# Mutating a minibinder against a bacterial CBS domain protein

Our target is a bacterial CBS domain-containing protein, and the sequence we use may be just one domain of it.

Target sequence: MRIADILTYKGRTVHTVLPYSDVEAAVHALHGAGVGALLVCDDDGKICGIVSERDIVRALVTRGSQLLRASVADVMTRNVATCGPDDSLTHAMAQMTRGRFRHLPVLDKGELVGLVSIGDLVKHRLREMELQTGVLRDLVIAKS

Our starting binder, 63 residues long: MSERARRSRERLRALYVALGLADDPDDEAAEDRIIDALRRGDFPAVDRLAAEQRERRERRRAQ

Predicted starting complex, target first:
């Protein structure tokens, strides 16, 4: 099972926001698009970071509603790691674990073709296990 | 969904936690409630729930 399979299921559209946009604008963009994360790209299309609902909520808990007027750049995750469409789900999950990030932009030959989350990976794994009735997978899970 | 599939989902979620992608389960549950309010546009609920979570975290730090 590969990242490309997730993109076939969820779609390849990546919603973006500018780093100087305020957090409230990012909240509206997340809601309007029905997504959990936005890619932060500058005016030149360069990837600056990722901003997610969970990141915004964690910042709201510590900083209060004044956060809504702060810039996206103030709350976004920098140092964005990426993956390819041919990467396995297990490889991408390990990458997220090692880097402690919950989202990966998907690049195919340098071109942005999607954005996947740890929730997408878990959801797809659960669906795969339901189809297989996964005896061997239950044994692996039970050991963890 | 079968009982077997439900148990497998719970075990996958536990693996996700063990891989270090989740923090305190109580914090995650509180964050999920705030996310739900945020997606509804219920900003008074967002403010209330965020303040409640901040106070819980401050109480833990003070102990």
């Amino acid at each position: 099972m590969r990242i490309a399979d997730i993109l076939t299921y969820k779609g390849r559209t990546v919603h973006t926001v500018l780093p100087y946009s305020d957090v409230e604008a990012a909240v509206h963009a997340l809601h309007g698009a029905g997504v959990g994360a936005l890619l932060v790209c500058d005016d030149d299309g360069k990837i600056c970071g990722i901003v997610s609902e969970r990141d915004i909520v964690r910042a709201l808990v510590t900083r209060g509603s004044q956060l809504l007027r702060a810039s996206v750049a103030d709350v976004m995750t920098r140092n964005v790691a990426t993956c390819g469409p041919d990467d396995s789900l297990t490889h991408a999950m390990a990458q997220m674990t090692r880097g402690r990030f919950r989202h990966l932009p998907v690049l195919d030959k340098g071109e942005l073709v999607g954005l996947v989350s740890i929730g997408d990976l878990v959801k797809h794994r659960l669906r795969e296990m339901e189809l297989q009735t996964g005896v061997l997978r239950d044994l692996v899970i039970a050991k963890s | 969904m079968s009982e077997r599939a439900r148990r497998s989902r719970e075990r996958l979620r536990a693996l996700y936690v063990a891989l270090g992608l989740a923090d305190d389960p109580d914090d995650e549950a509180a964050e999920d409630r705030i996310i739900d309010a945020l997606r509804r546009g219920d900003f008074p609920a967002v403010d209330r729930l965020a303040a409640e979570q901040r106070e819980r975290r401050e109480r833990r730090r003070a102990q």

The site is mostly helical. It offers hydrophobic side chains, such as V27, V57, V61, I118 and V122, alongside charged ones, including E53, R54, R58 and the loop residues R100 and R102.

All the structures and binding outcomes here are computational predictions, not measured results. Mutations are always in the binder, and we compare each mutant with the working design, the best one so far. We begin with the starting binder, which the model cannot place on the target with confidence.

## R9E/L38I

We reverse a charge in binder helix 1 and swap leucine for isoleucine in helix 2. Neither original residue has a known partner. Our calculations indicate that R9E/L38I is neutral toward complex formation. The placement stays uncertain, and we keep the starting design.

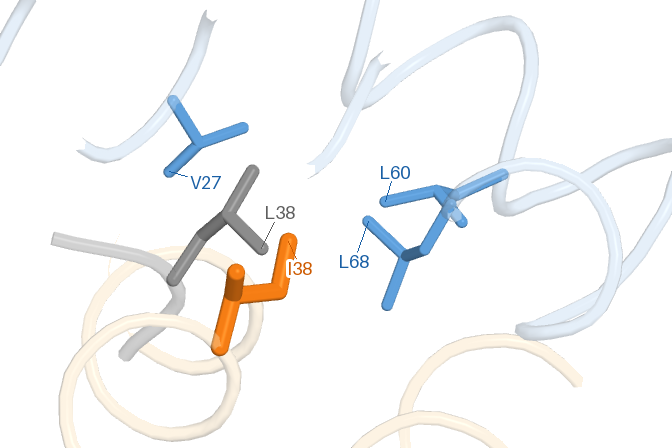
L38I near target V27, L60 and L68, with the old side chain gray, the new one orange and target residues blue, as in all close-ups. Throughout, dashed lines are the polar contacts of just the one model drawn; the text counts only contacts that most of the models share.

## Y16L

Next, an aromatic ring in helix 1, with no established contact, becomes a smaller leucine. This mutant is predicted to engage the target about as strongly as the working design. There is still no reliable pose, and we leave it behind.

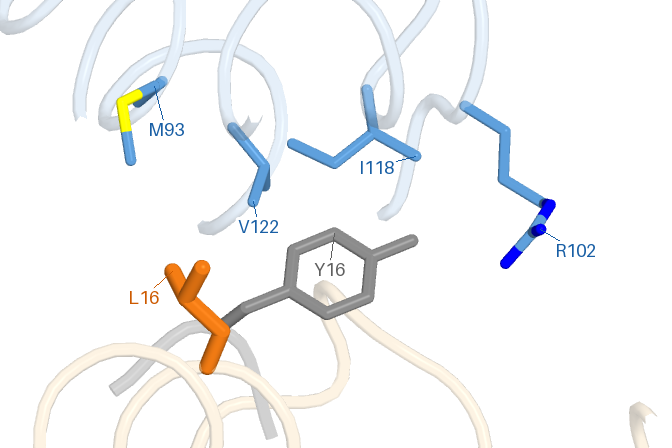
Y16L with target M93, R102, I118 and V122.

## I34Y

Now we put tyrosine in helix 2, replacing an isoleucine whose partners are also unknown. Carrying I34Y, the modelled complex appears less stable. The ring may be too bulky, but we have no trustworthy contacts to check that against. We drop it.

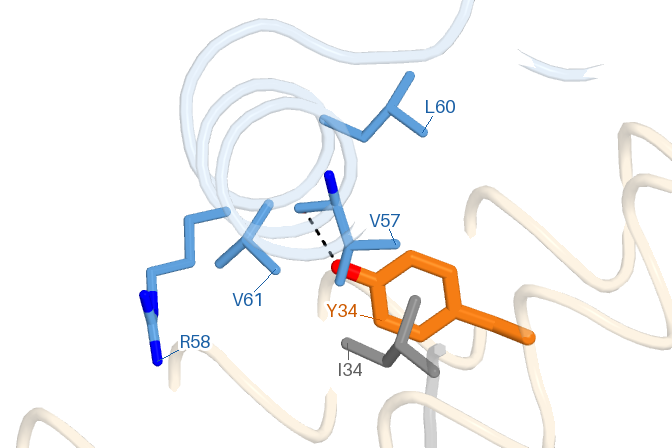
I34Y with target V57, R58, L60 and V61.

## Q53Y

In helix 3, a glutamine with no assigned partner becomes tyrosine. The calculations suggest that Q53Y makes little difference to complex formation. The ring does rest against target V61, but that contact brings no clear gain, so the glutamine stays.

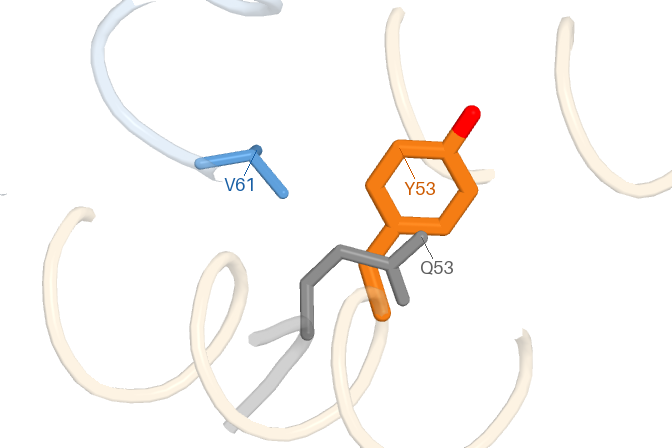
Q53Y with target V61.

## L38I

Here is L38I by itself, moving the branch point of a side chain we cannot yet place. We predict that it engages the target as strongly as the working design does. The pose remains unresolved, and we keep leucine.

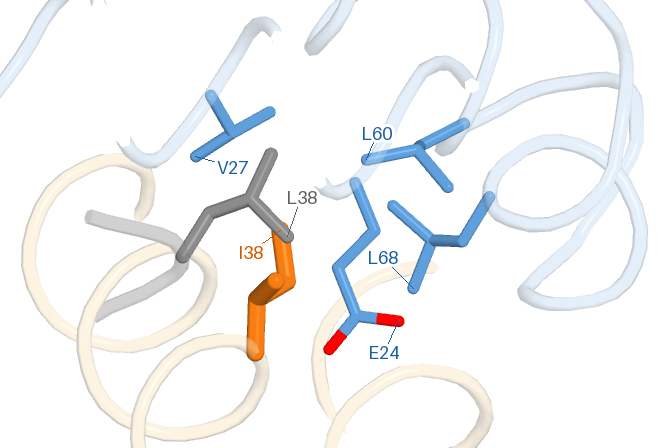
L38I with target E24, V27, L60 and L68.

## E28D/F43W

We shorten an acid in helix 2 and enlarge an aromatic in helix 3, neither with defined contacts so far. With E28D/F43W, the predicted complex appears more stable, and this becomes our working design.

Now we have an interface to look at. Binder D28 forms salt bridges with target R58 and R102, while binder W43 lies against target V27 and L68. An acid suits those arginines and a broad ring suits that hydrophobic patch, though we cannot divide the credit between them.

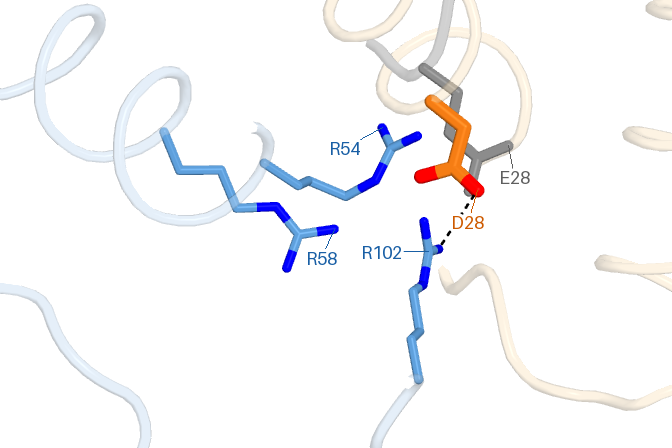
E28D with target R54, R58 and R102.

## L15I

Binder L15, in helix 1, packs against target V122, and we change it to isoleucine. Our calculations indicate that L15I favors complex formation, so we carry it forward.

I15 keeps the same partner, and the differences turn up elsewhere. Binder L19 gains target I118 and binder L21 gains target R100, while binder Y16 leaves target V122 and binder D28 loses its bridge to target R58. Perhaps the new branching lets helix 1 and the following loop settle more comfortably.

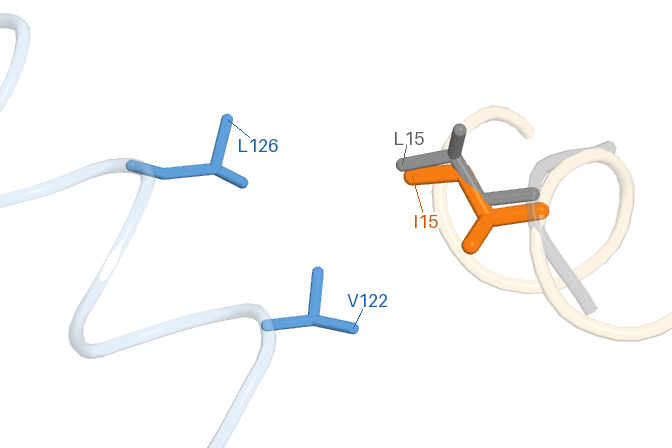
L15I with target V122 and L126.

## E31L/I35V

Both positions are in helix 2. Binder E31 lies against target R54, V57 and R58, forming salt bridges with the arginines, and binder I35 touches target E53, R54 and V57. The E31L/I35V mutant is predicted to engage the target far less strongly, and we discard it.

The model can no longer place the binder. Leucine cannot pair with arginine, and valine has less reach than isoleucine, so either change could be responsible.

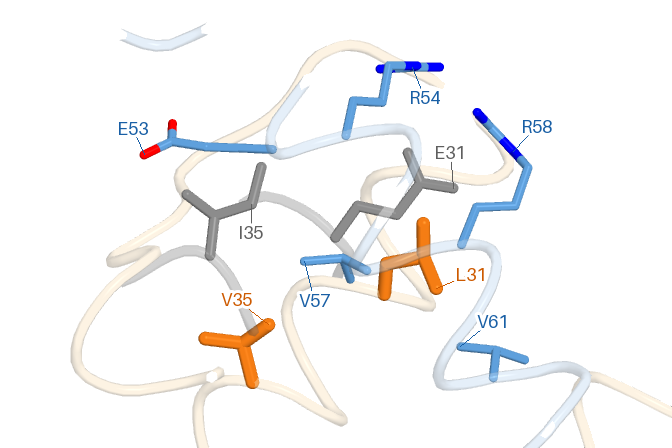
E31L/I35V with target E53, R54, V57 and R58.

## L21I

In the binder's loop, L21 packs against target R100, F101 and I118, and its backbone hydrogen-bonds to target R102. Carrying L21I, the computed complex appears about as stable as before.

I21 touches target R102 and I118, while binder L19 loses I118. The loop seems to tolerate some repacking, and we keep L21.

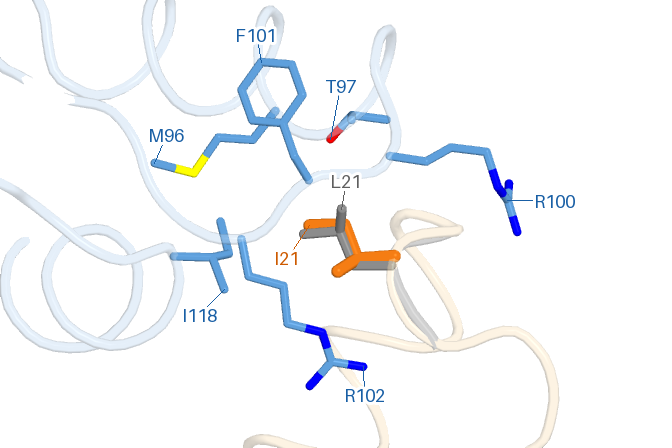
L21I with target R100, F101, R102 and I118.

## Q53Y/R54I

Binder Q53 and R54, in helix 3, both lean on target V61. Our calculations indicate that Q53Y/R54I strongly disfavors complex formation, so we drop it.

No dependable pose survives. Q53Y alone was neutral, which casts suspicion on R54I, but that was in the starting design and does not settle the matter. Isoleucine may simply lack the long, flexible reach of arginine.

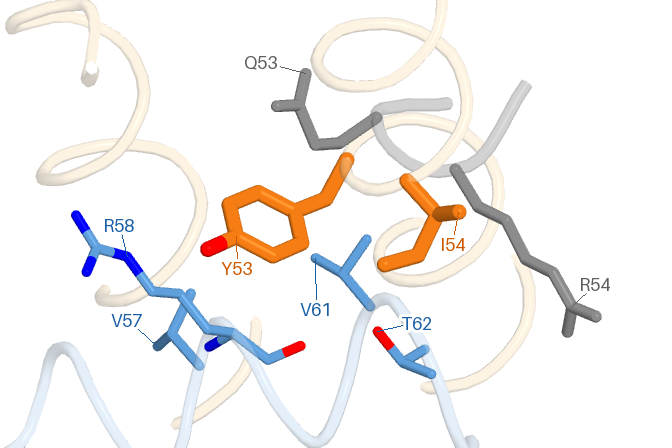
Q53Y/R54I with target V57, R58, V61 and T62.

## A22I

Back in the loop, binder A22 only grazes target R102. The A22I mutant is expected to engage the target more strongly, and it becomes the working design.

Yet I22 still only grazes R102. Binder L19 loses its packing on target I118, and binder L21 loses its backbone hydrogen bond to R102. The contacts do not explain this gain.

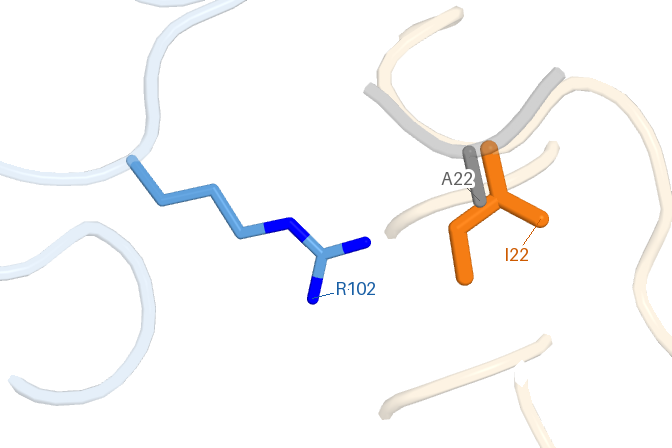
A22I with target R102.

## E31H/R57W

We change binder E31, which bridges target R54 and R58 and packs on V57, together with binder R57, which just brushes target V61 from helix 3. With E31H/R57W, the modelled complex appears much less stable, and we set it aside.

The histidine keeps only target V57, and the tryptophan packs on target R58 and V61. The binder shifts, with helix 1 gaining target M93 and L126, but binder I15 leaves target V122 and binder G20 and D23 release target R100. Both mutants that remove E31 fare badly, which suggests its charge matters, although neither changes it alone.

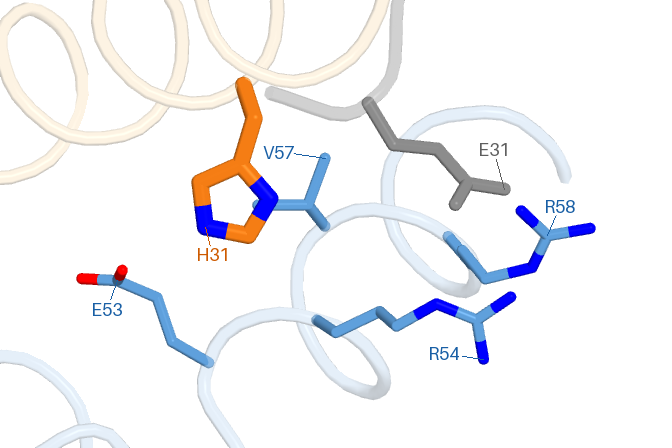
E31H with target E53, R54, V57 and R58.

## L19I/D32E

Binder L19, in helix 1, lightly touches target M93, T97, I118 and V122. Binder D32, in helix 2, forms a salt bridge with target R54. The calculations indicate that L19I/D32E heavily disfavors complex formation, so neither mutation is kept.

E32 has the same charge but finds no steady partner. The pose shifts: the backbone hydrogen bond to target R100 now comes from binder I19 instead of G20, and binder L12 and I15 leave target V122. Even conservative changes, it seems, can together upset the fit.

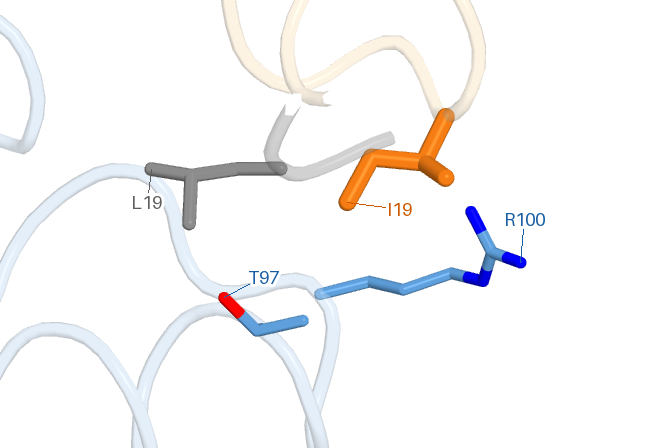
L19I with target T97 and R100.

## L12H/I22V

Binder L12, in helix 1, packs against target V122 and K123, while binder I22 skims target R102. We predict that L12H/I22V engages the target about as strongly as the working design, which we retain.

H12 keeps V122 but not K123, and V22 still skims R102. These positions appear to have some latitude.

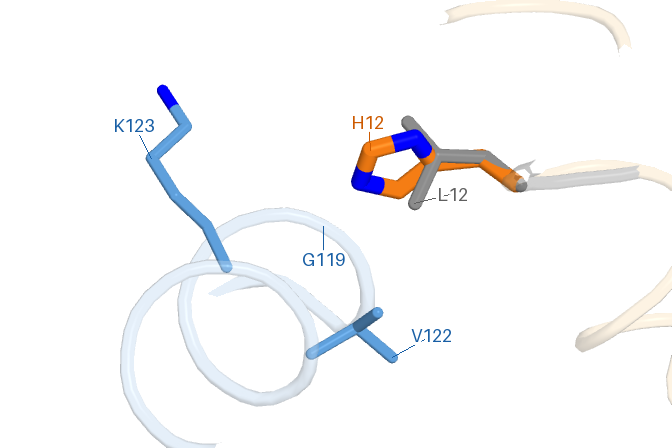
L12H with target G119, V122 and K123.

## D28S/A50F

Binder D28 now bridges target R54 and R102 and has a backbone hydrogen bond with that R54. Binder A50, in helix 3, sits against target V61. Carrying D28S/A50F, the predicted complex appears far less stable, and we discard it.

The binder has no reliable placement. Serine gives up the charge, and phenylalanine puts a ring where a methyl group fitted; either could account for the loss.

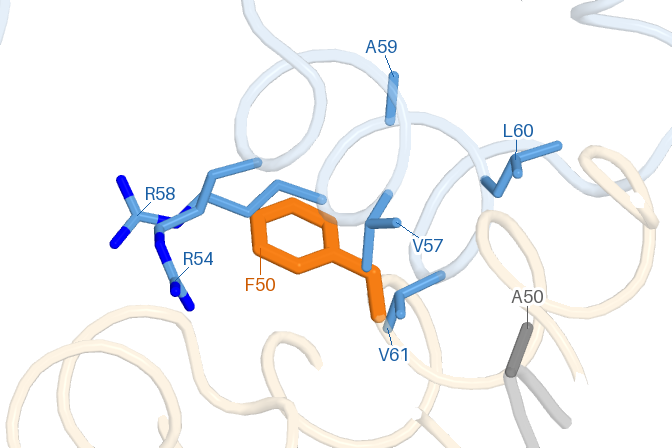
A50F with target R58, L60 and V61.

## I34F

Binder I34, in helix 2, packs against target V57. Our calculations indicate that I34F strongly disfavors complex formation, so isoleucine stays.

The pose becomes uncertain. Recall that tyrosine also fared worse here. Since phenylalanine has no hydroxyl, the ring's size and shape are the likelier problem.

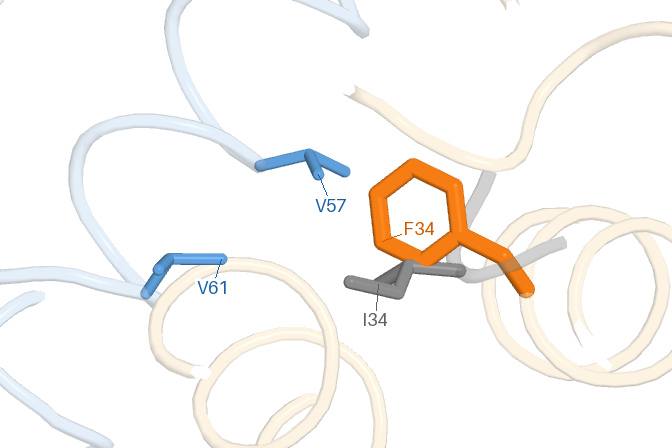
I34F with target V57 and V61.

## A50Y

We return to binder A50, against target V61, and change it alone to tyrosine. This mutant is predicted to engage the target far less strongly, and we keep alanine.

Again the model cannot settle on a pose. Together with the mutant containing A50F, this suggests that helix 3 passes too close to the target to admit a ring here.

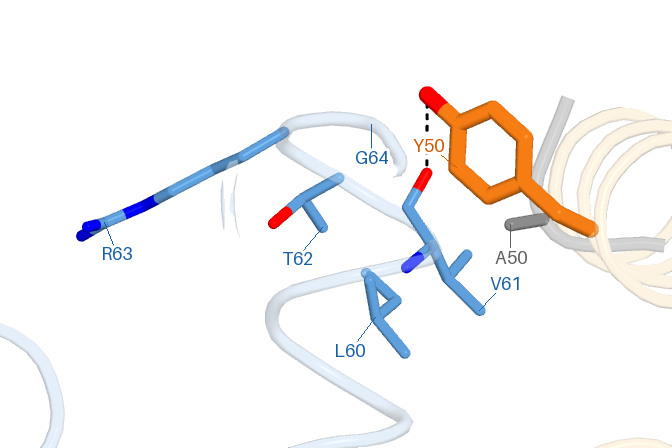
A50Y with target L60, V61 and G64.

## What this target wants from a binder

Our best design carries L15I, A22I, E28D and F43W. It has a confidently modelled interface and is predicted to bind far better than the starting binder.

Final sequence: MSERARRSRERLRAIYVALGLIDDPDDDAAEDRIIDALRRGDWPAVDRLAAEQRERRERRRAQ

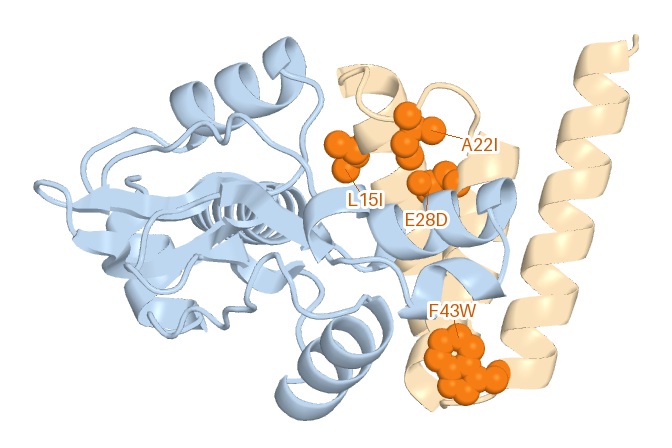
The whole final complex, with the target pale blue, the binder pale orange and the side chains that differ from the start as orange spheres.

The predictions favor acids facing the target's arginines. Binder D28 pairs with target R54 and R102, binder E31 with target R54 and R58, and binder D32 with target R54. In the loop, binder D23 and the G20 backbone hold target R100. Running the other way, binder R39 pairs with target E53.

They also favor well-fitted hydrophobic side chains. Binder L12 and I15 cover target V122, binder Y16 and L21 meet target I118, and binder I34 and I35 meet target V57. Binder L38 and the large W43 share target V27, with W43 also reaching L68. Around target V61 sit the binder's small A50 and its flexible Q53 and R54.

Finally, the predictions argue against rings at binder positions 34 and 50. More tentatively, because those mutations came in pairs, they favor leaving the acids at 28, 31 and 32 and the arginine at 54 as they are.